# Mutating a minibinder against a putative restriction endonuclease domain-containing protein

The target is a putative restriction endonuclease domain-containing protein from Eubacteriales, possibly just one domain of it.

Target sequence: MEPIRNVFITPKEFEEIQSKYDGICEYLNGEILFSSRTSQKHNRIVRKILSKLDAYFEGSRCEPFSEQIEVIFKNENEQYNFLPDIFVMCDDAETLGENFISTPKIIFEVVSEKYSDNDYFIKARIYQKFGVLEYNIVEPNGSITQYTLVNGAYGTPRVFSHKDIYTSTVYKDLKIELENIFNKK

Starting binder: RIYFYIRFRFRSGNRDDDEEEFLRALYRARDEAGDDGDPEVVAQLDQIIDIFERLFERRRRRR

All structures and binding effects described here are computed predictions, and none has been measured.

1. What happens with leucine in place of the binder's Ile6, a loop residue resting on the target's Phe34? Predicted binding is unchanged, and the starting binder remains the working design. Leu6 only grazes the target's Glu31, and the binder's Asp18 trades a salt bridge with target Arg5 for contact with target Asn6. The original contact with Phe34 appears dispensable.

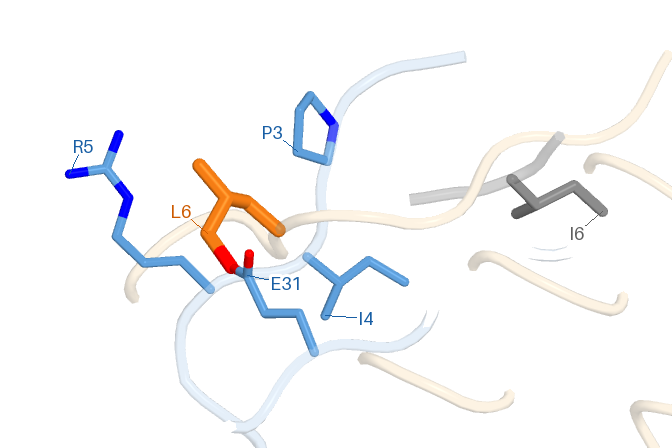
Leucine in place of Ile6 near target Ile4, Arg5 and Glu31, with the old binder overlaid on the new pose (old side chain gray, new orange, target blue). The close-ups each come from a single predicted structure, whose polar contacts are dashed; the description keeps to bonds found in a majority of the models.

2. Arg58, in the binder's second helix, forms a salt bridge with the target's Glu16 but lies near the like charge of Lys20. How does glutamine fare in its place? The mutant ranks about the same and is set aside. Gln58 hardly reaches Glu16, so losing an attraction and a repulsion together may roughly cancel out.

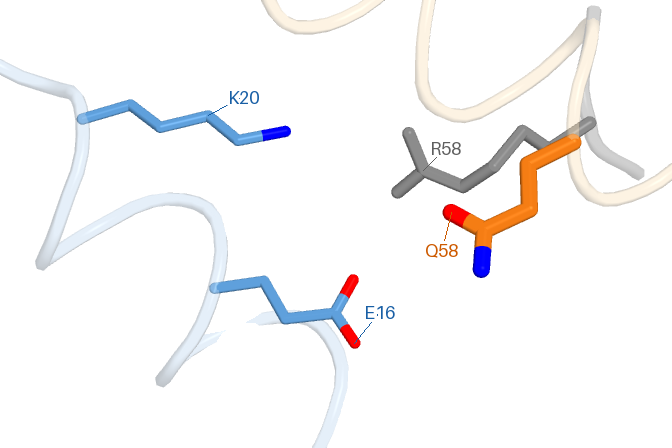
Glutamine in place of Arg58, beside target Glu16 and Lys20.

3. Does it matter if tyrosine stands in place of the binder's Arg11, a loop residue lying against the target's Ile4 and Arg5? The predicted effect is neutral, and the mutation is not kept. Tyr11 finds no lasting partner, and the binder's Tyr5 loses its hydrogen bond to target Asp119. Neither original interaction seems essential.

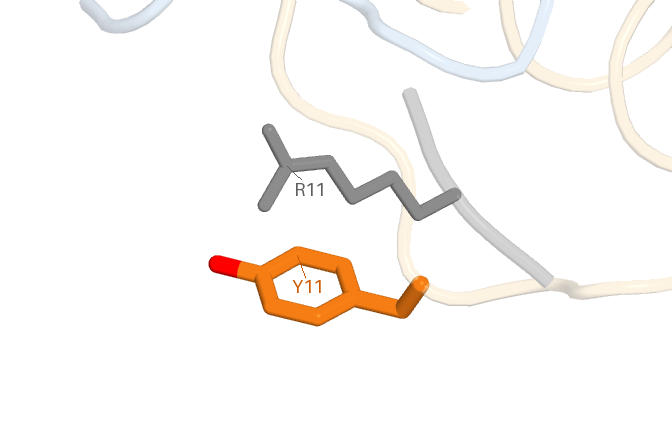
Tyrosine in place of Arg11, with the old binder overlaid on the new pose and no target residue near enough to draw.

4. The binder's Phe8, also in the loop, just brushes the target's Glu31. What does proline do in its place? This mutant ranks higher and becomes the working design. Pro8 makes only light contact with target Ile4 and Val7, and the binder's Asp18 loses its salt bridge to target Arg5, so the contacts do not explain the gain. Proline restricts the backbone and may help hold the loop in a suitable shape.

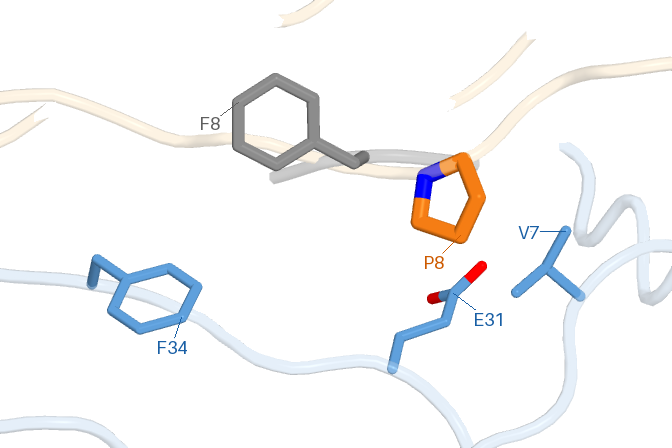
Proline in place of Phe8, with target Val7, Glu31 and Phe34.

5. What follows from valine in place of Pro8, tryptophan in place of Phe56 and tyrosine in place of Arg58? In the working design, Pro8 skims the target's Ile4 and Val7, Phe56 leans on Val7, and Arg58 pairs with Glu16. The mutant is far less likely to bind, by the model, and is dropped. It cannot be placed reliably on the target. A looser loop or crowding by the larger tryptophan could be responsible, but the mutations cannot be judged separately.

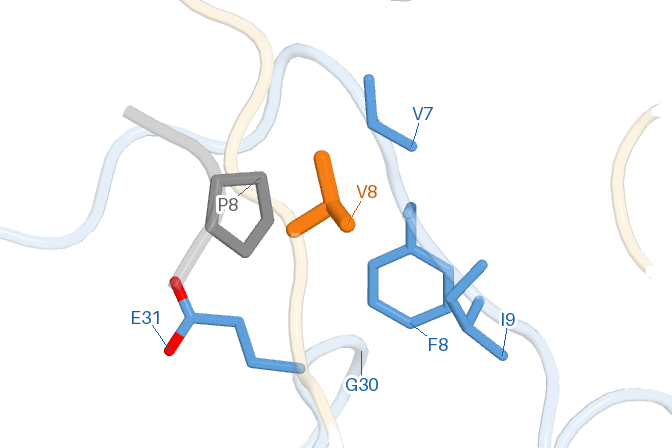
Valine in place of Pro8, overlaid on the earlier design's pose, near target Val7, Phe8 and Glu31.

6. The binder's Tyr3 lightly touches the target's Ser35, Arg7 forms a salt bridge with target Glu31, and Arg15 in the first helix has no stable contact. How does the design respond to glutamine in place of Tyr3 and glutamate in place of both arginines? Predicted binding is improved, and all three mutations enter the working design. Gln3 grazes target Phe34 and Asp119, neither glutamate engages the target, and the binder's Gln44 gains a hydrogen bond to target Tyr21. That bond may help, though no single mutation can be credited. The Arg7 salt bridge is apparently expendable.

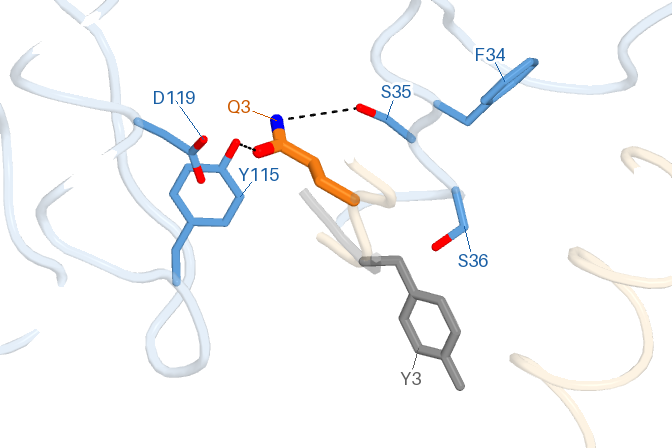
Glutamine in place of Tyr3, among target Phe34, Ser35, Tyr115 and Asp119.

7. Gln44, in the binder's second helix, now hydrogen-bonds to the target's Tyr21 and sits against Ser36. What is the effect of histidine in its place? The ranking holds steady, and glutamine stays. His44 preserves both interactions, which suggests that either polar side chain can do this job.

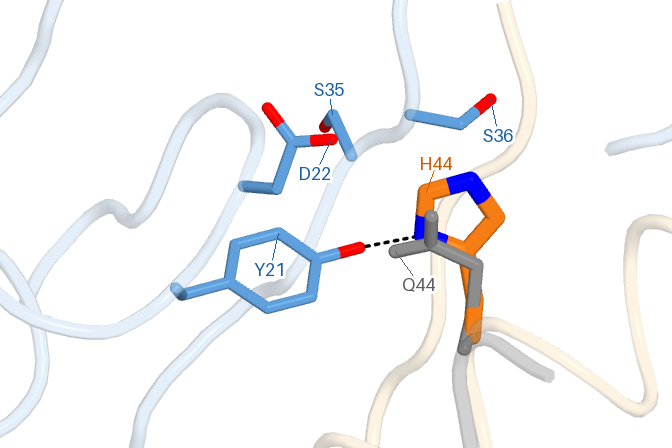
Histidine in place of Gln44, next to target Tyr21 and Ser36.

8. How does a mutant rank with tyrosine in place of Phe10, glutamate in place of Asp18 and phenylalanine in place of Leu55? The original residues rest on the target's Ile4, Asn6 and Glu13, respectively. It ranks lower and is discarded. Tyr10 and Glu18 make only glancing contacts, while Phe55 spreads over target Ile9, Glu13, Glu16 and Ile17. The binder's Phe52 loses Ile9, perhaps displaced by the new ring, although any of the mutations could contribute to the decline.

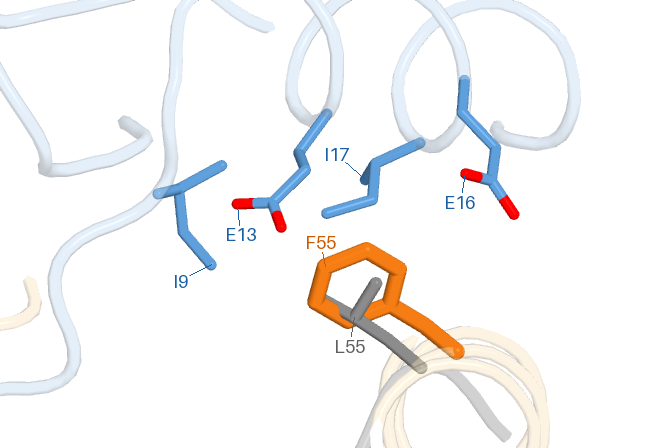
Phenylalanine in place of Leu55, facing target Ile9, Glu13, Glu16 and Ile17.

9. At this stage the binder's Tyr5 is at the edge of contact with the target's Glu31, Ile6 has no steady partner, and Gln44 meets target Tyr21 and Ser36. What comes of arginine in place of Tyr5, leucine in place of Ile6 and histidine in place of Gln44? Predicted binding is unchanged, so the working design stands. Arg5 forms salt bridges with target Glu31 and Asp119, Leu6 stays clear, and His44 behaves like glutamine. The charges match, but exposed salt bridges compete with water and may add little.

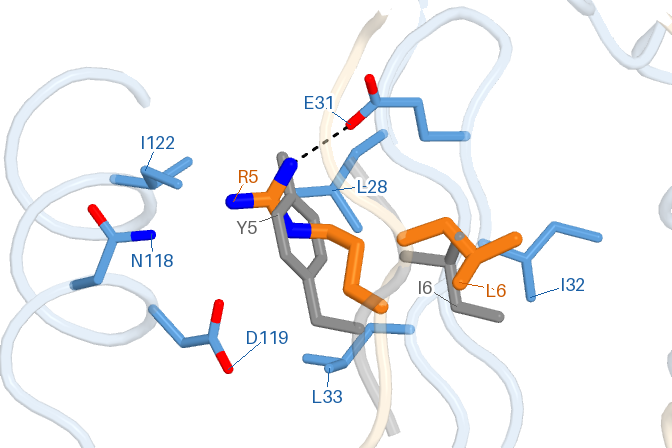
Arginine in place of Tyr5 and leucine in place of Ile6, near target Glu31, Leu33 and Asp119.

10. What if arginine in place of Tyr5 and leucine in place of Ile6 come with phenylalanine in place of Ile2, which loosely touches the target's Phe34, Ser35 and Ser36? The predicted effect is positive, and all three are carried forward. Phe2 lies against Ser36 and hydrogen-bonds to it through the backbone. The binder's Arg5 bridges target Glu31 and Asp119 and also rests on Leu33, while Leu6 brushes Glu31. Farther along, the binder's Arg9 gains a backbone hydrogen bond with target Asn6. Comparison with the previous mutant points toward Phe2 anchoring the loop, though it is never tested alone.

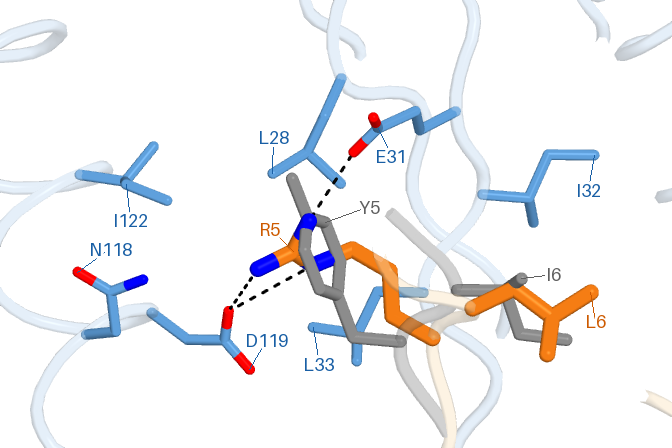
Arginine in place of Tyr5 and leucine in place of Ile6, shown with target Glu31, Ile32, Leu33 and Asp119.

11. Arg59, in the binder's second helix, hydrogen-bonds to the backbone of the target's Phe8 and forms a salt bridge with Glu13. What does threonine in its place mean for the design? The mutant ranks far worse and is not retained. No dependable bound arrangement emerges. Threonine is uncharged, probably too short to reach these partners, and less suited to a helix.

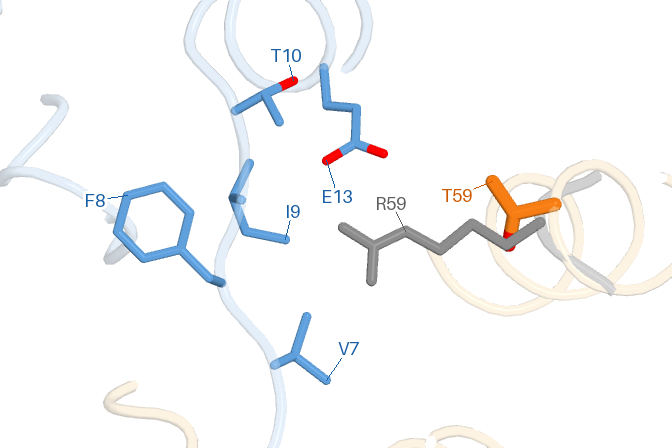
Threonine in place of Arg59, with target Phe8, Ile9 and Glu13.

12. What results from leucine in place of both Phe4 and Phe22, together with alanine in place of Leu55? Phe4 pairs its backbone with that of the target's Phe34, Phe22 in the first helix covers target Val7, and Leu55 meets target Glu13. Predicted binding is greatly reduced, and the mutations are dropped. The bound position becomes uncertain. Each mutation shrinks a hydrophobic side chain, plausibly leaving gaps, but their shares of the loss are unknown.

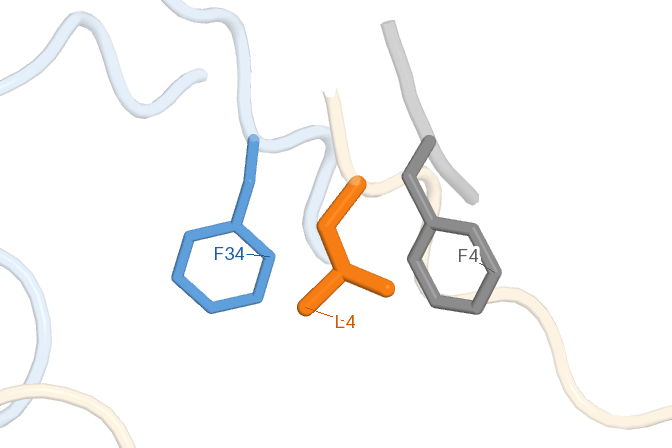
Leucine in place of Phe4, beside target Phe34.

13. And how does serine in place of Leu55 fare on its own, at the spot facing the target's Glu13? It ranks far lower, so leucine stays. Again the model cannot settle on a complex. Although Glu13 is charged, its carbon stem and the nearby target Ile9 and Ile17 offer a greasy surface that a small polar residue probably cannot cover. Together with the alanine and phenylalanine mutants, this suggests a preference for a medium-sized hydrophobic side chain.

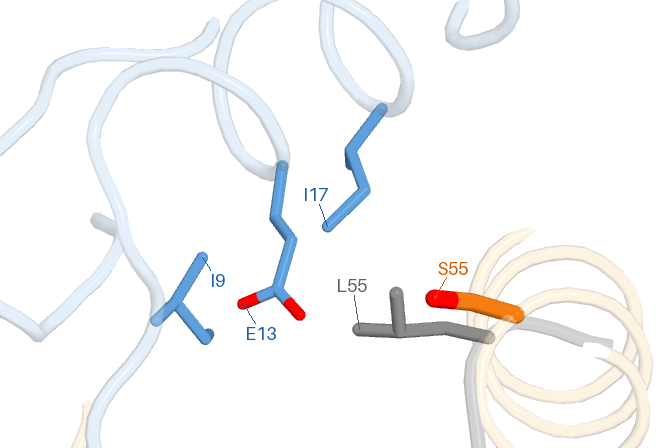
Serine in place of Leu55, near target Ile9, Glu13 and Ile17.

14. The binder's Arg11 currently rests on the target's Ile4. What happens with proline in its place? The mutant is more likely to bind, by the model, and becomes the working design. Pro11 nestles against target Ile4, Arg5 and Asn6, and the binder's Arg9 gains further backbone hydrogen bonding to Asn6 as Asp18 gives up its own. The compact ring may both fit this stretch and steady the loop, which tyrosine, tried in an earlier background, would not do.

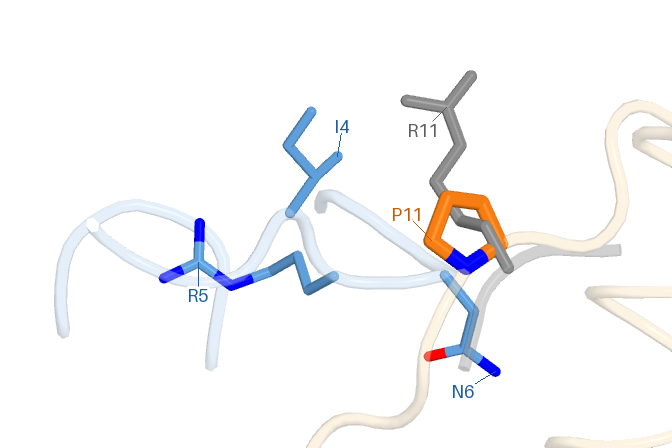
Proline in place of Arg11, against target Ile4, Arg5 and Asn6.

15. What is the effect of asparagine in place of Arg1, alanine in place of Arg5 and lysine in place of Arg62? The binder's Arg1 has faint contacts around the target's Arg37 and Tyr115, its Arg5 engages target Glu31, Asp119 and Leu33, and Arg62 has no regular partner. The predicted effect is negative, and the working design is kept. None of the new residues holds a contact, and the binder's Arg9 loses some hydrogen bonding to target Asn6. Removing Arg5 is the likeliest cause, though it is not isolated.

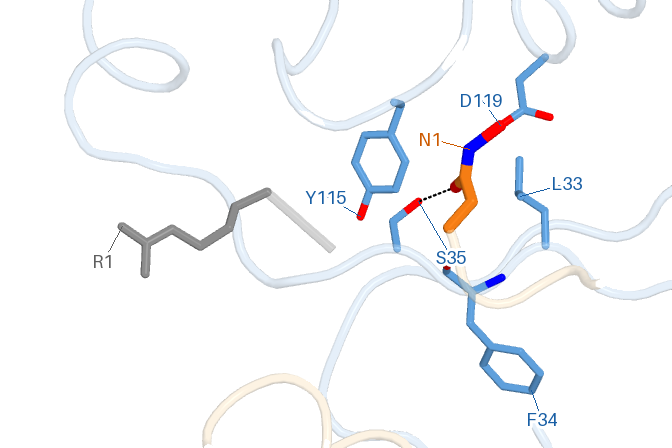
Asparagine in place of Arg1, with the old binder overlaid on the new pose, near target Leu33, Ser35 and Tyr115.

16. Asp18, in the binder's first helix, sits against the target's Asn6. How does methionine do in its place? Predicted binding falls sharply, and aspartate is retained. Met18 only skims target Asn6 and Val7. The binder's Phe2 picks up target Tyr115, but Arg9 loses its backbone hydrogen bonding to Asn6. A short polar side chain may support the loop here in a way that a longer one cannot, which would also fit the earlier glutamate mutant.

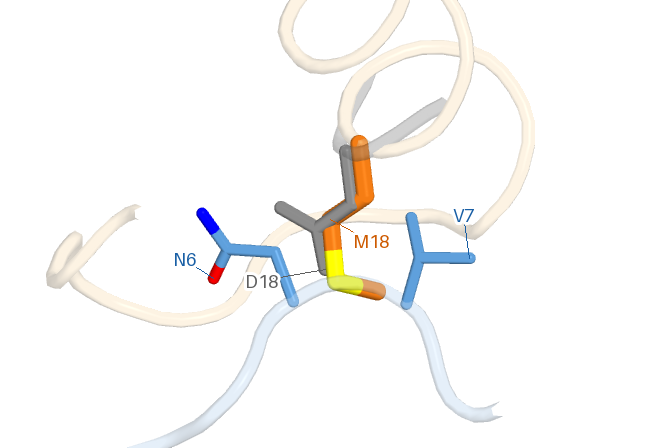
Methionine in place of Asp18, beside target Asn6 and Val7.

17. What if methionine in place of Asp18 is joined by tyrosine in place of Phe4, whose backbone pairs with the target's Phe34, and histidine in place of Gln44, which bonds to target Tyr21? The mutant ranks worse than the working design and is set aside. Tyr4 and His44 keep those bonds, and Met18 now lies against target Arg5, Asn6 and Val7. Yet the binder's Arg9 again loses its bonds to Asn6, and Gln3 loses one to target Ser35. Extra side-chain contact does not seem to make up for the lost hydrogen bonds.

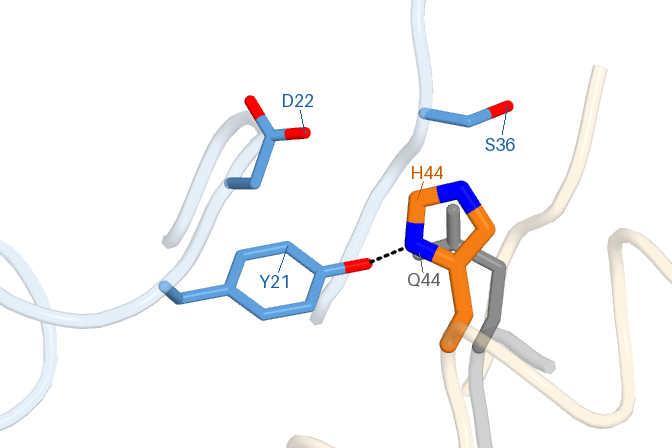
Histidine in place of Gln44, with target Tyr21, Asp22 and Ser36.

The best design overall is mutant 14, which ranks far higher than the starting binder and has a confidently predicted interface. It carries Phe2, Gln3, Arg5, Leu6, Glu7, Pro8, Pro11 and Glu15.

Final binder: RFQFRLEPRFPSGNEDDDEEEFLRALYRARDEAGDDGDPEVVAQLDQIIDIFERLFERRRRRR

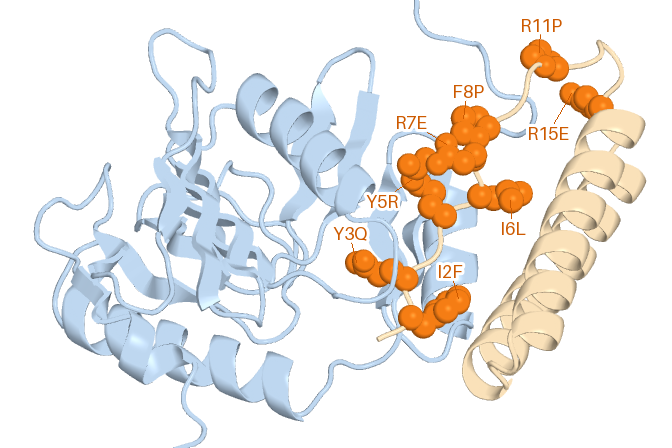
The whole final complex, with the target pale blue, the binder pale orange and side chains that differ from the start as orange spheres.

The predictions favor a binder whose opening loop follows the target's backbone, with Phe2 bonded to target Ser36, Phe4 to target Phe34 and Arg9 to target Asn6. Prolines suit binder positions 8 and 11, and position 18 does best with the short, polar aspartate. Arginine at binder position 5 complements the target's Glu31 and Asp119, though it may not be enough on its own.

On the helices, the modelled interface relies on hydrophobic side chains. The binder's Phe22 and Phe56 cover target Val7, while Ile48, Ile51 and Phe52, never mutated here, cover target Ile9, Ile17, Tyr21 and Phe34. The predictions favor leucine at binder position 55 and a long, positive arginine at 59 to reach target Glu13 and the Phe8 backbone. Position 44 accepts glutamine or histidine, and 58 tolerates glutamine. They argue against a small residue at 55, threonine at 59, methionine at 18, and changes that pull the loop's backbone away from the target's Asn6.